# Reading a nanobody interface on an ABM domain protein

The starting design is a 120-residue nanobody (VHH) that lies across a helical patch and a neighbouring strand of its target, an ABM domain-containing protein from Actinomycetes. All the structures and outcomes here are computed predictions, and none comes from an experiment.

Target sequence: MSVIVSVKIFGDTNVFTRSLEERADEYREISGRGRAQGAIHHQFAVGDGFILVIDEWESAAAFEKFFSDPELNAFIGSVGGDPNAAPEITVGESIDSPDKF

Starting nanobody: DVQLVESGGGLVQAGGSLRLSCAASGFTFDLLFEYWGRQAPGKGREWVSGIDGKSDWTAYASSVKGRFTISRDNAKNTLYLQMNNLKPEDTALYYCARQDMDDGESETYWGQGTQVTVSS

Modelled complex:
């Protein structure tokens, strides 16, 4: 069963959104590694003082292994992540429902 | 109760070495990630070095790469930072942080820090 992952990253959202254009090749490289390691879906949303990452992964173990990479943690800080506020992670098993689309 | 306790800080001359420790106790869940941060007087916090829960991967800030080495002793549940060729700009309060996964939720823990002072 795949999993749905939410990562809430606190920080400077202007720095983050600007980095999507200025450092696009780094984002593509990171997402490429994620896809090779079991990422199925990946997207960002921006809120007031945070970025939300919504992913689907083949398994919780695959996500946890990928996310434990200290280079990724360093990258998050370099694109506006708040060093005083760790990302909040929630993982749930994907389930079928009649309203799924 | 879970606890992170740093030690090994002190006063050292430029060019010298120190080894910091961060002893973790009371943790029963999977370790995702540990790292060292530092805060110099009058400056913001800086990420220094990180290591994944299995100690397969490490990373370093460019300012310390080649001089600092992060490691873990899994048997002692202790994180280390070997700091060589210390410079006055390395003067800071050094603290460790740890992120675990507990039943589908992350938990984050912080140590109190240990002072490192490098004299010129």
């Amino acid at each position: 069963m795949s999993v749905i992952v939410s990562v809430k990253i606190f920080g400077d959202t202007n720095v983050f959104t600007r980095s999507l254009e200025e450092r696009a090749d780094e984002y593509r490289e990171i997402s490429g590694r994620g896809r090779a390691q079991g990422a199925i879906h990946h997207q960002f949303a921006v809120g007031d003082g945070f970025i939300l990452v919504i992913d689907e992964w083949e398994s919780a173990a695959a996500f946890e292994k990928f996310f434990s990479d200290p280079e990724l943690n360093a990258f998050i800080g370099s694109v506006g992540g708040d060093p005083n506020a760790a990302p909040e992670i929630t993982v749930g098993e994907s389930i079928d429902s009649p309203d799924k689309f | 109760d879970v606890q992170l306790v740093e030690s090994g800080g002190g006063l050292v001359q430029a060019g010298g070495s120190l080894r910091l420790s961060c002893a973790a106790s009371g943790f029963t869940f999977d370790l995702l990630f540990e790292y060292w941060g530092r805060q110099a007087p009058g400056k913001g916090r800086e990420w220094v070095s990180g290591i994944d829960g299995k100690s397969d991967w490490t990373a370093y800030a460019s300012s310390v790469k080649g001089r600092f080495t992060i490691s873990r002793d899994n048997a002692k549940n202790t994180l280390y930072l070997q700091m060589n060729n210390l410079k006055p700009e390395d003067t800071a309060l050094y603290y460790c942080a740890r992120q675990d996964m507990d039943d589908g939720e992350s938990e984050t823990y912080w140590g109190q820090g240990t002072q490192v002072t490098v004299s010129s």

Residues are numbered sequentially along each chain, without an antibody numbering scheme.

CDR1 and CDR2 cover the helical patch. Binder Leu32 rests on target Glu64 and binder Phe33 on target Asn73, while binder Trp57 spreads over the target's Lys65, Asp69 and Pro70. CDR3 follows the strand, with binder Gly104 and Ser106 making backbone hydrogen bonds to target Val91 and Ile89. Binder Met101 reaches both regions, and the framework's Arg45 meets the target loop at Pro83 and Asn84.

Each candidate is made from, and compared with, the parent sequence, meaning the highest-ranked design up to that point. All changes are in the nanobody.

## 1. Lys54Asp and Asp103Asn

With Lys54Asp in CDR2 and Asp103Asn in CDR3, the candidate ranks higher. Binder Lys54 has no lasting contact with the target, whereas Asp54 forms a salt bridge to target Lys65, and the binder's Asp52 and Asp56 now pair with that lysine too. Position 103 has no steady partner before or after.

Replacing a positive charge with a negative one plausibly makes the loop a better home for the lysine, although neither change is tested alone. Both enter the parent sequence.

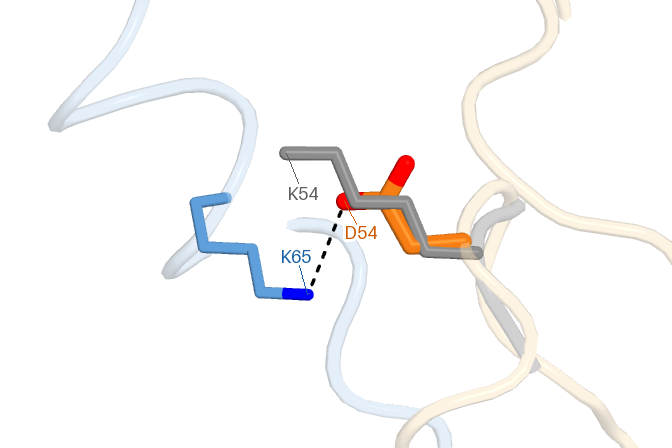
Lys54Asp beside target Lys65, with the old side chain in gray, the new one in orange and the target in blue. These views use one predicted model apiece and draw its polar contacts as dashes; the discussion ignores those that don't recur across predictions.

## 2. Phe33Ala

Phe33Ala in CDR1 ranks higher and is carried forward. The phenylalanine lies against target Asn73, while the alanine only grazes target Ser68, and binder Trp47 loses its hydrogen bond to Asn73. Lost contacts do not explain a gain, but the ring may be too bulky for the loop to settle comfortably against the helices.

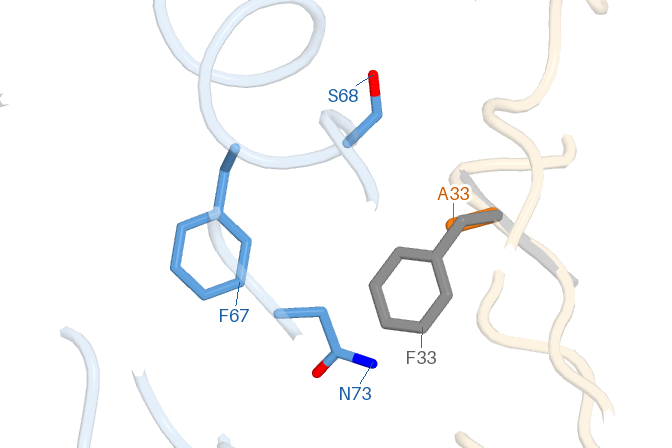
Phe33Ala with target Phe67, Ser68 and Asn73.

## 3. Asp54Pro

Putting Asp54Pro into CDR2 sends the candidate far lower in the ranking, so the aspartate stays. The salt bridge to target Lys65 disappears and the nanobody docks differently, with the proline just brushing target Arg35. Proline both removes the charge and restricts the backbone, and either effect could unsettle this loop.

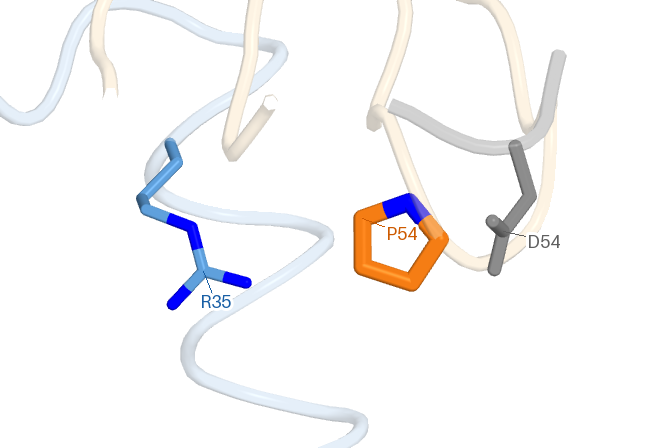
Asp54Pro near target Arg35, with the previous binder superimposed on the new pose.

## 4. Tyr35Asn

Tyr35Asn, at the end of CDR1, ranks far lower and is dropped. In the parent sequence the tyrosine sits against target Asn73, and with asparagine the complex has no reliable predicted arrangement. A short amide probably cannot fill the space of the ring, which may also support the nanobody's own loops.

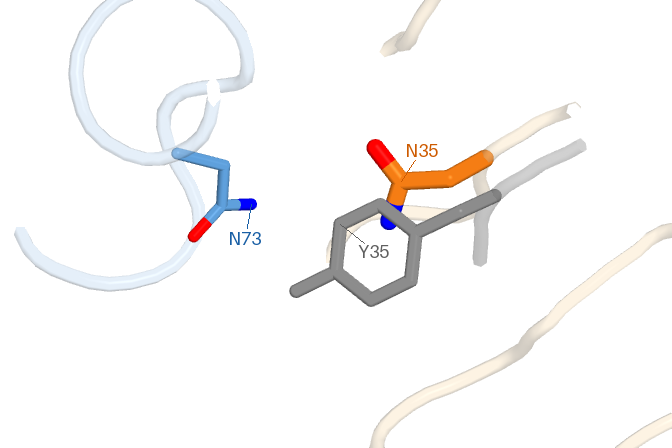
Tyr35Asn next to target Asn73.

## 5. Asp30Arg

The CDR1 change Asp30Arg ranks higher and joins the parent sequence. The aspartate has no consistent target partner, but the arginine forms a salt bridge with target Glu64. The likely benefit is that a long, positive side chain now reaches a carboxylate that the short, negative one could only repel.

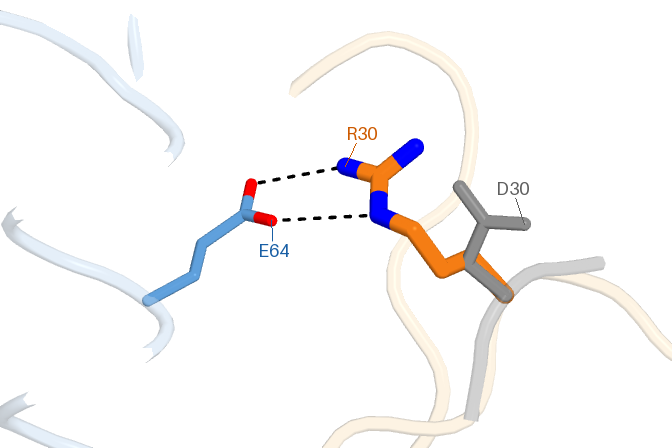
Asp30Arg and target Glu64.

## 6. Met101Leu

Met101Leu in CDR3 ranks far lower, and methionine is retained. Both side chains lie against target Glu64 and Ile89, so the contacts alone do not account for the drop. Shape may be the reason: methionine is slender and flexible, while leucine branches and may fit less well between helix and strand.

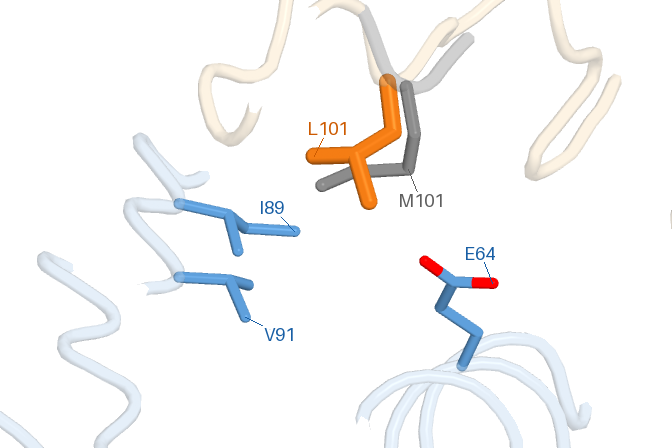
Met101Leu among target Glu64, Ile89 and Val91.

## 7. Ser55Gly

Ser55Gly in CDR2 leaves the ranking about the same, and the parent sequence stands. Neither residue has a steady contact with the target. Although its neighbours engage target Lys65, the serine's own side chain seems to contribute little.

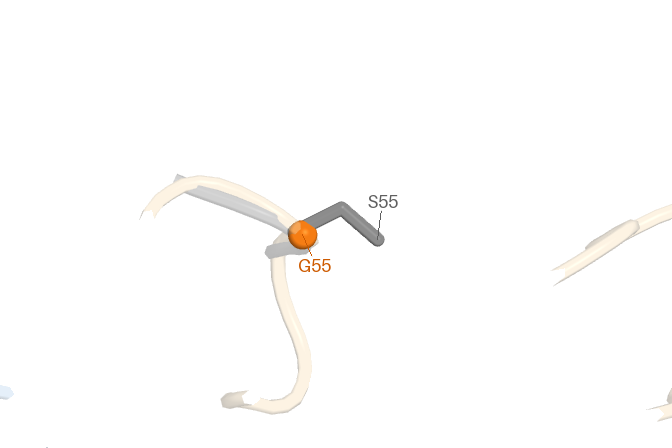
Ser55Gly, with no target residue near enough to be drawn.

## 8. Trp57Tyr and Ala59Leu

Together, the CDR2 changes Trp57Tyr and Ala59Leu rank far lower, and neither is kept. Tyrosine still covers target Asp69 and Pro70 but gives up the tryptophan's packing against Lys65. Leucine touches target Pro70 and Glu71 as alanine does, while farther away binder Arg45 no longer rests on target Pro83.

The smaller ring may cover too little, or the larger leucine may nudge the nanobody out of place. This pair cannot separate the two possibilities.

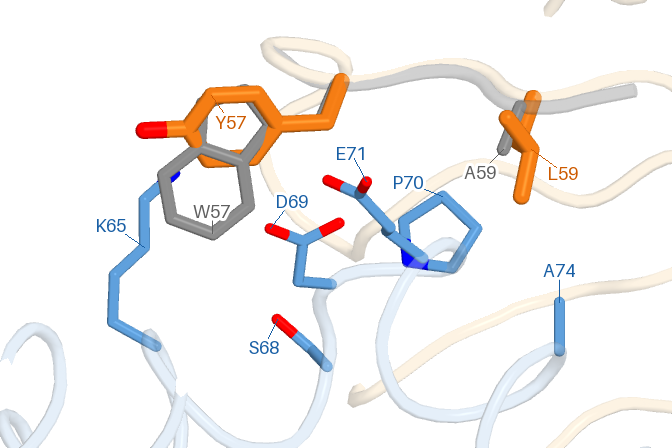
Trp57Tyr and Ala59Leu facing target Lys65, Ser68, Asp69, Pro70, Glu71 and Ala74.

## 9. Trp57Val and Gln99Val

Combining Trp57Val in CDR2 with Gln99Val in CDR3 gives a much lower rank, so both are discarded. Of the tryptophan's target partners, Val57 keeps only Pro70, and binder Asp52 and Asp56 lose their salt bridges to target Lys65. Val99 has no polar side chain to replace the glutamine's hydrogen bond to the backbone of target Pro87.

The broad indole may help hold the lysine beside the aspartates, but the loss at position 99 could matter as well.

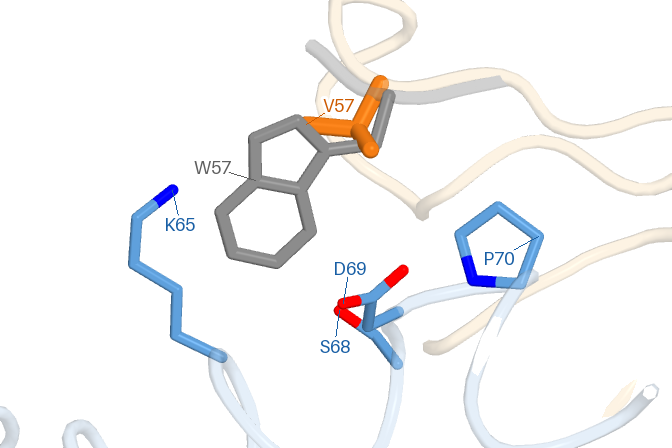
Trp57Val with target Lys65, Ser68, Asp69 and Pro70.

## 10. Asp52Asn

Asp52Asn in CDR2 ranks about level with the parent sequence and is not adopted. Asparagine gives up the salt bridge to target Lys65, stays against target Ser68 and adds a hydrogen bond to it. The new bond may offset the loss, or binder Asp54 and Asp56 may already supply enough negative charge.

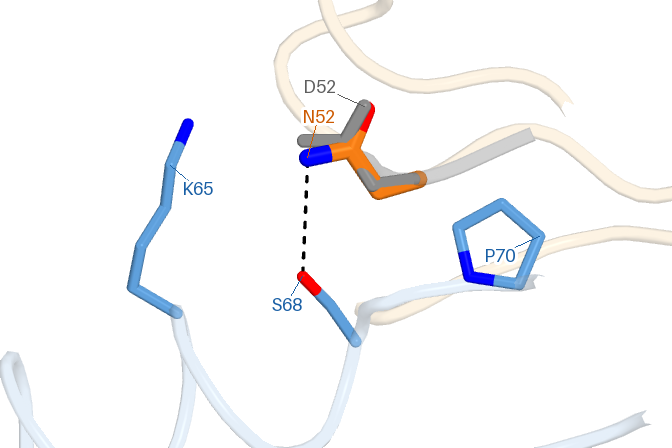
Asp52Asn near target Lys65, Ser68 and Pro70.

## 11. Leu32His and Ser106Val

The candidate carrying Leu32His in CDR1 and Ser106Val in CDR3 ranks far lower and is set aside. It cannot be placed on the target with confidence. In the parent sequence, Leu32 lies against target Glu64 and Ser68, and Ser106 bonds to the backbone of target Ile89 through both its main chain and its hydroxyl.

Histidine brings a polar ring to a packing position and valine removes the hydroxyl, so either could be responsible.

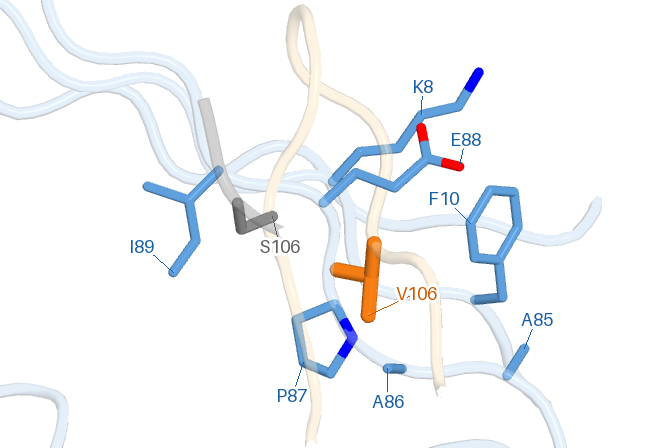
Ser106Val, with the variant superimposed on the earlier pose, near target residues including Pro87, Glu88 and Ile89.

## 12. Met101Leu and Gly104Tyr

Pairing Met101Leu with Gly104Tyr in CDR3 ranks far lower, leaving the parent sequence unchanged. Leu101 touches target Glu64 but no longer Ile89. Tyr104 preserves the backbone hydrogen bond to target Val91, while binder Glu105 loses its hydrogen bond and packing with target Thr90. Since Met101Leu causes a large drop by itself, the tyrosine's share is unknown.

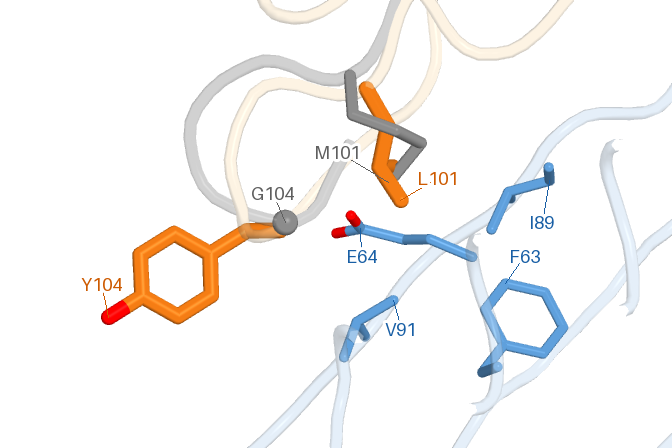
Met101Leu and Gly104Tyr alongside target Phe63, Glu64, Ile89 and Val91.

## 13. Asp52Asn and Thr108Tyr

Asp52Asn in CDR2 plus Thr108Tyr in CDR3 ranks lower and is not carried forward. Asn52 again trades the salt bridge with target Lys65 for a hydrogen bond to Ser68. That swap is roughly neutral alone, which points to the tyrosine. It rests on target Ala86 just as threonine does, so the contacts show no clear cause, though its bulk may be awkward there.

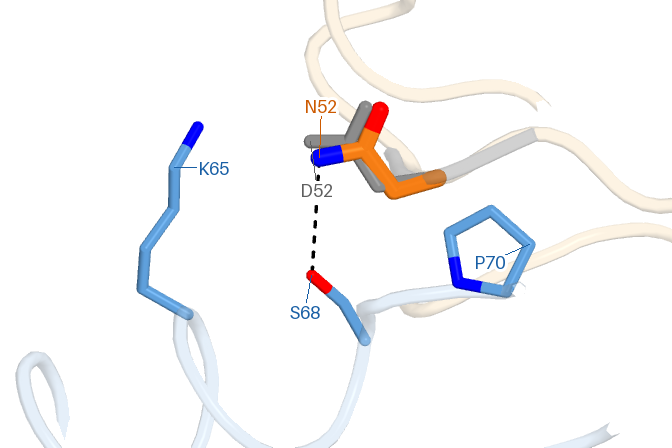
Asp52Asn in this candidate, with target Lys65, Ser68 and Pro70.

## 14. Met101Phe

With Met101Phe in CDR3, the design ranks far lower, and methionine stays. Where the parent sequence fits this side chain against target Glu64 and Ile89, the variant yields no trustworthy docking. Taken with leucine, the rigid ring suggests that being hydrophobic is not enough and that the site prefers a flexible, unbranched chain.

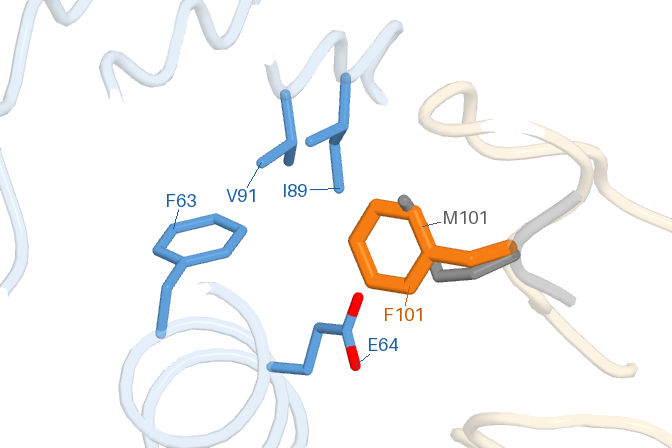
Met101Phe with target Phe63, Glu64, Ile89 and Val91.

## 15. Arg30Lys

Arg30Lys in CDR1 makes little difference to the rank, so arginine remains. Lysine forms the same salt bridge to target Glu64, which suggests that a positive charge on a long side chain matters more than arginine's particular geometry.

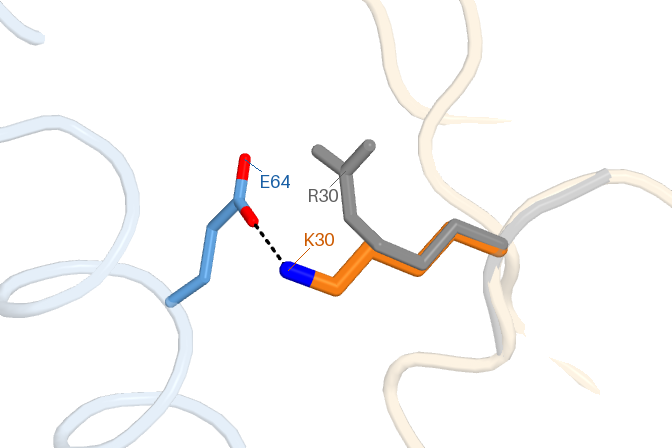
Arg30Lys beside target Glu64.

## 16. Leu32Asp

Leu32Asp in CDR1 places the candidate much lower and is rejected. Leucine sits against target Glu64 and Ser68, whereas the aspartate variant has no dependable binding mode. It probably pays both for losing nonpolar surface and for putting a negative charge next to the target's glutamate.

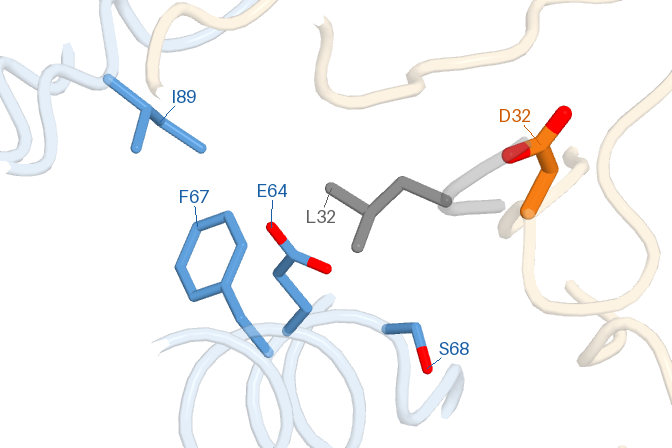
Leu32Asp among target Glu64, Phe67, Ser68 and Ile89.

## 17. Gly104Arg

Gly104Arg in CDR3 ranks far lower, so glycine is kept. Arginine maintains the backbone hydrogen bond to target Val91, leans on that residue and adds a salt bridge to target Glu93. Meanwhile binder Glu105 loses its hold on target Thr90, as it does in the candidate containing Tyr104.

Glycine may permit a backbone shape or close approach that a large side chain disturbs. An added salt bridge does not guarantee stronger predicted binding.

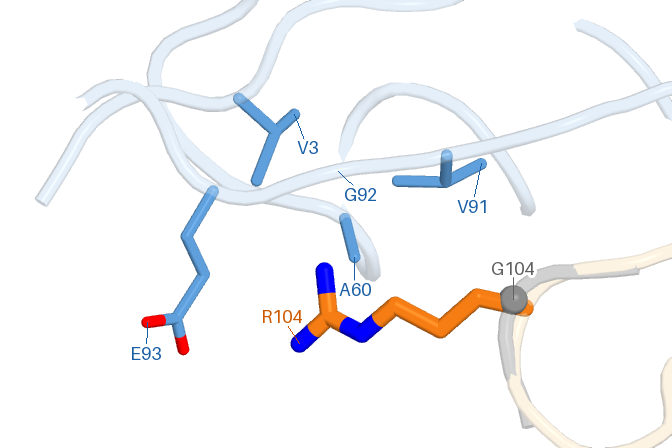
Gly104Arg with target Val3, Ala60, Val91, Gly92 and Glu93.

## 18. Glu105Arg

Glu105Arg in CDR3 ranks about the same, and the parent sequence is retained. The glutamate's hydrogen bond and packing with target Thr90 are gone, and arginine makes only glancing contact with target Ile89. The Thr90 contacts therefore look dispensable, and their loss is unlikely to be the whole explanation for Gly104Arg.

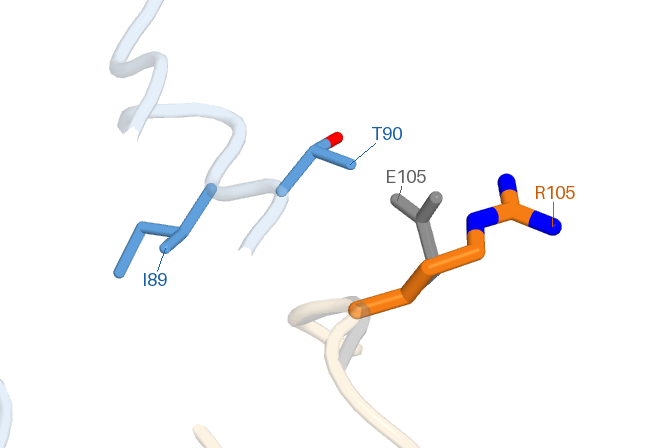
Glu105Arg near target Ile89 and Thr90.

## The resulting design and what the predictions favor

The best design overall is candidate 5, which carries Asp30Arg, Phe33Ala, Lys54Asp and Asp103Asn. It ranks far higher than the start, and its interface is predicted with confidence.

Final nanobody: DVQLVESGGGLVQAGGSLRLSCAASGFTFRLLAEYWGRQAPGKGREWVSGIDGDSDWTAYASSVKGRFTISRDNAKNTLYLQMNNLKPEDTALYYCARQDMDNGESETYWGQGTQVTVSS

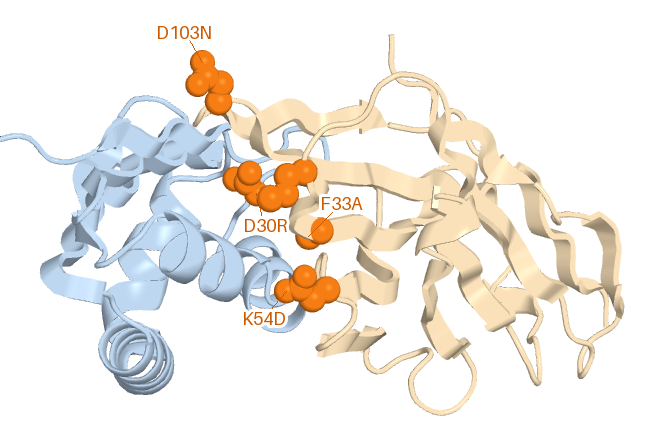
The whole final complex, with the target in pale blue, the binder in pale orange and side chains that differ from the start as orange spheres.

On the helical patch, the predictions favor complementary charges. Target Glu64 suits arginine or lysine at binder position 30, and target Lys65 suits an acidic CDR2 that includes Asp54 and Asp56. Binder position 52 accepts either aspartate or asparagine.

Beside those charges, they favor closely fitted packing from the binder: nonpolar Leu32, small Ala33, aromatic Tyr35 and flexible Met101. Trp57 with a small residue at 59 also looks worth keeping, though that evidence comes only from paired changes.

Along the target strand and adjoining loop, they favor a CDR3 that pairs backbone to backbone and keeps glycine at 104. The binder's polar Gln99 and Ser106 and compact Thr108 are sensible to preserve, again on the evidence of paired changes. Positions 55 and 105 tolerate the substitutions tried.

The changes to avoid in the binder are an acid at 32, asparagine at 35, proline at 54, a branched or aromatic residue at 101, and bulk at 104 and probably 108.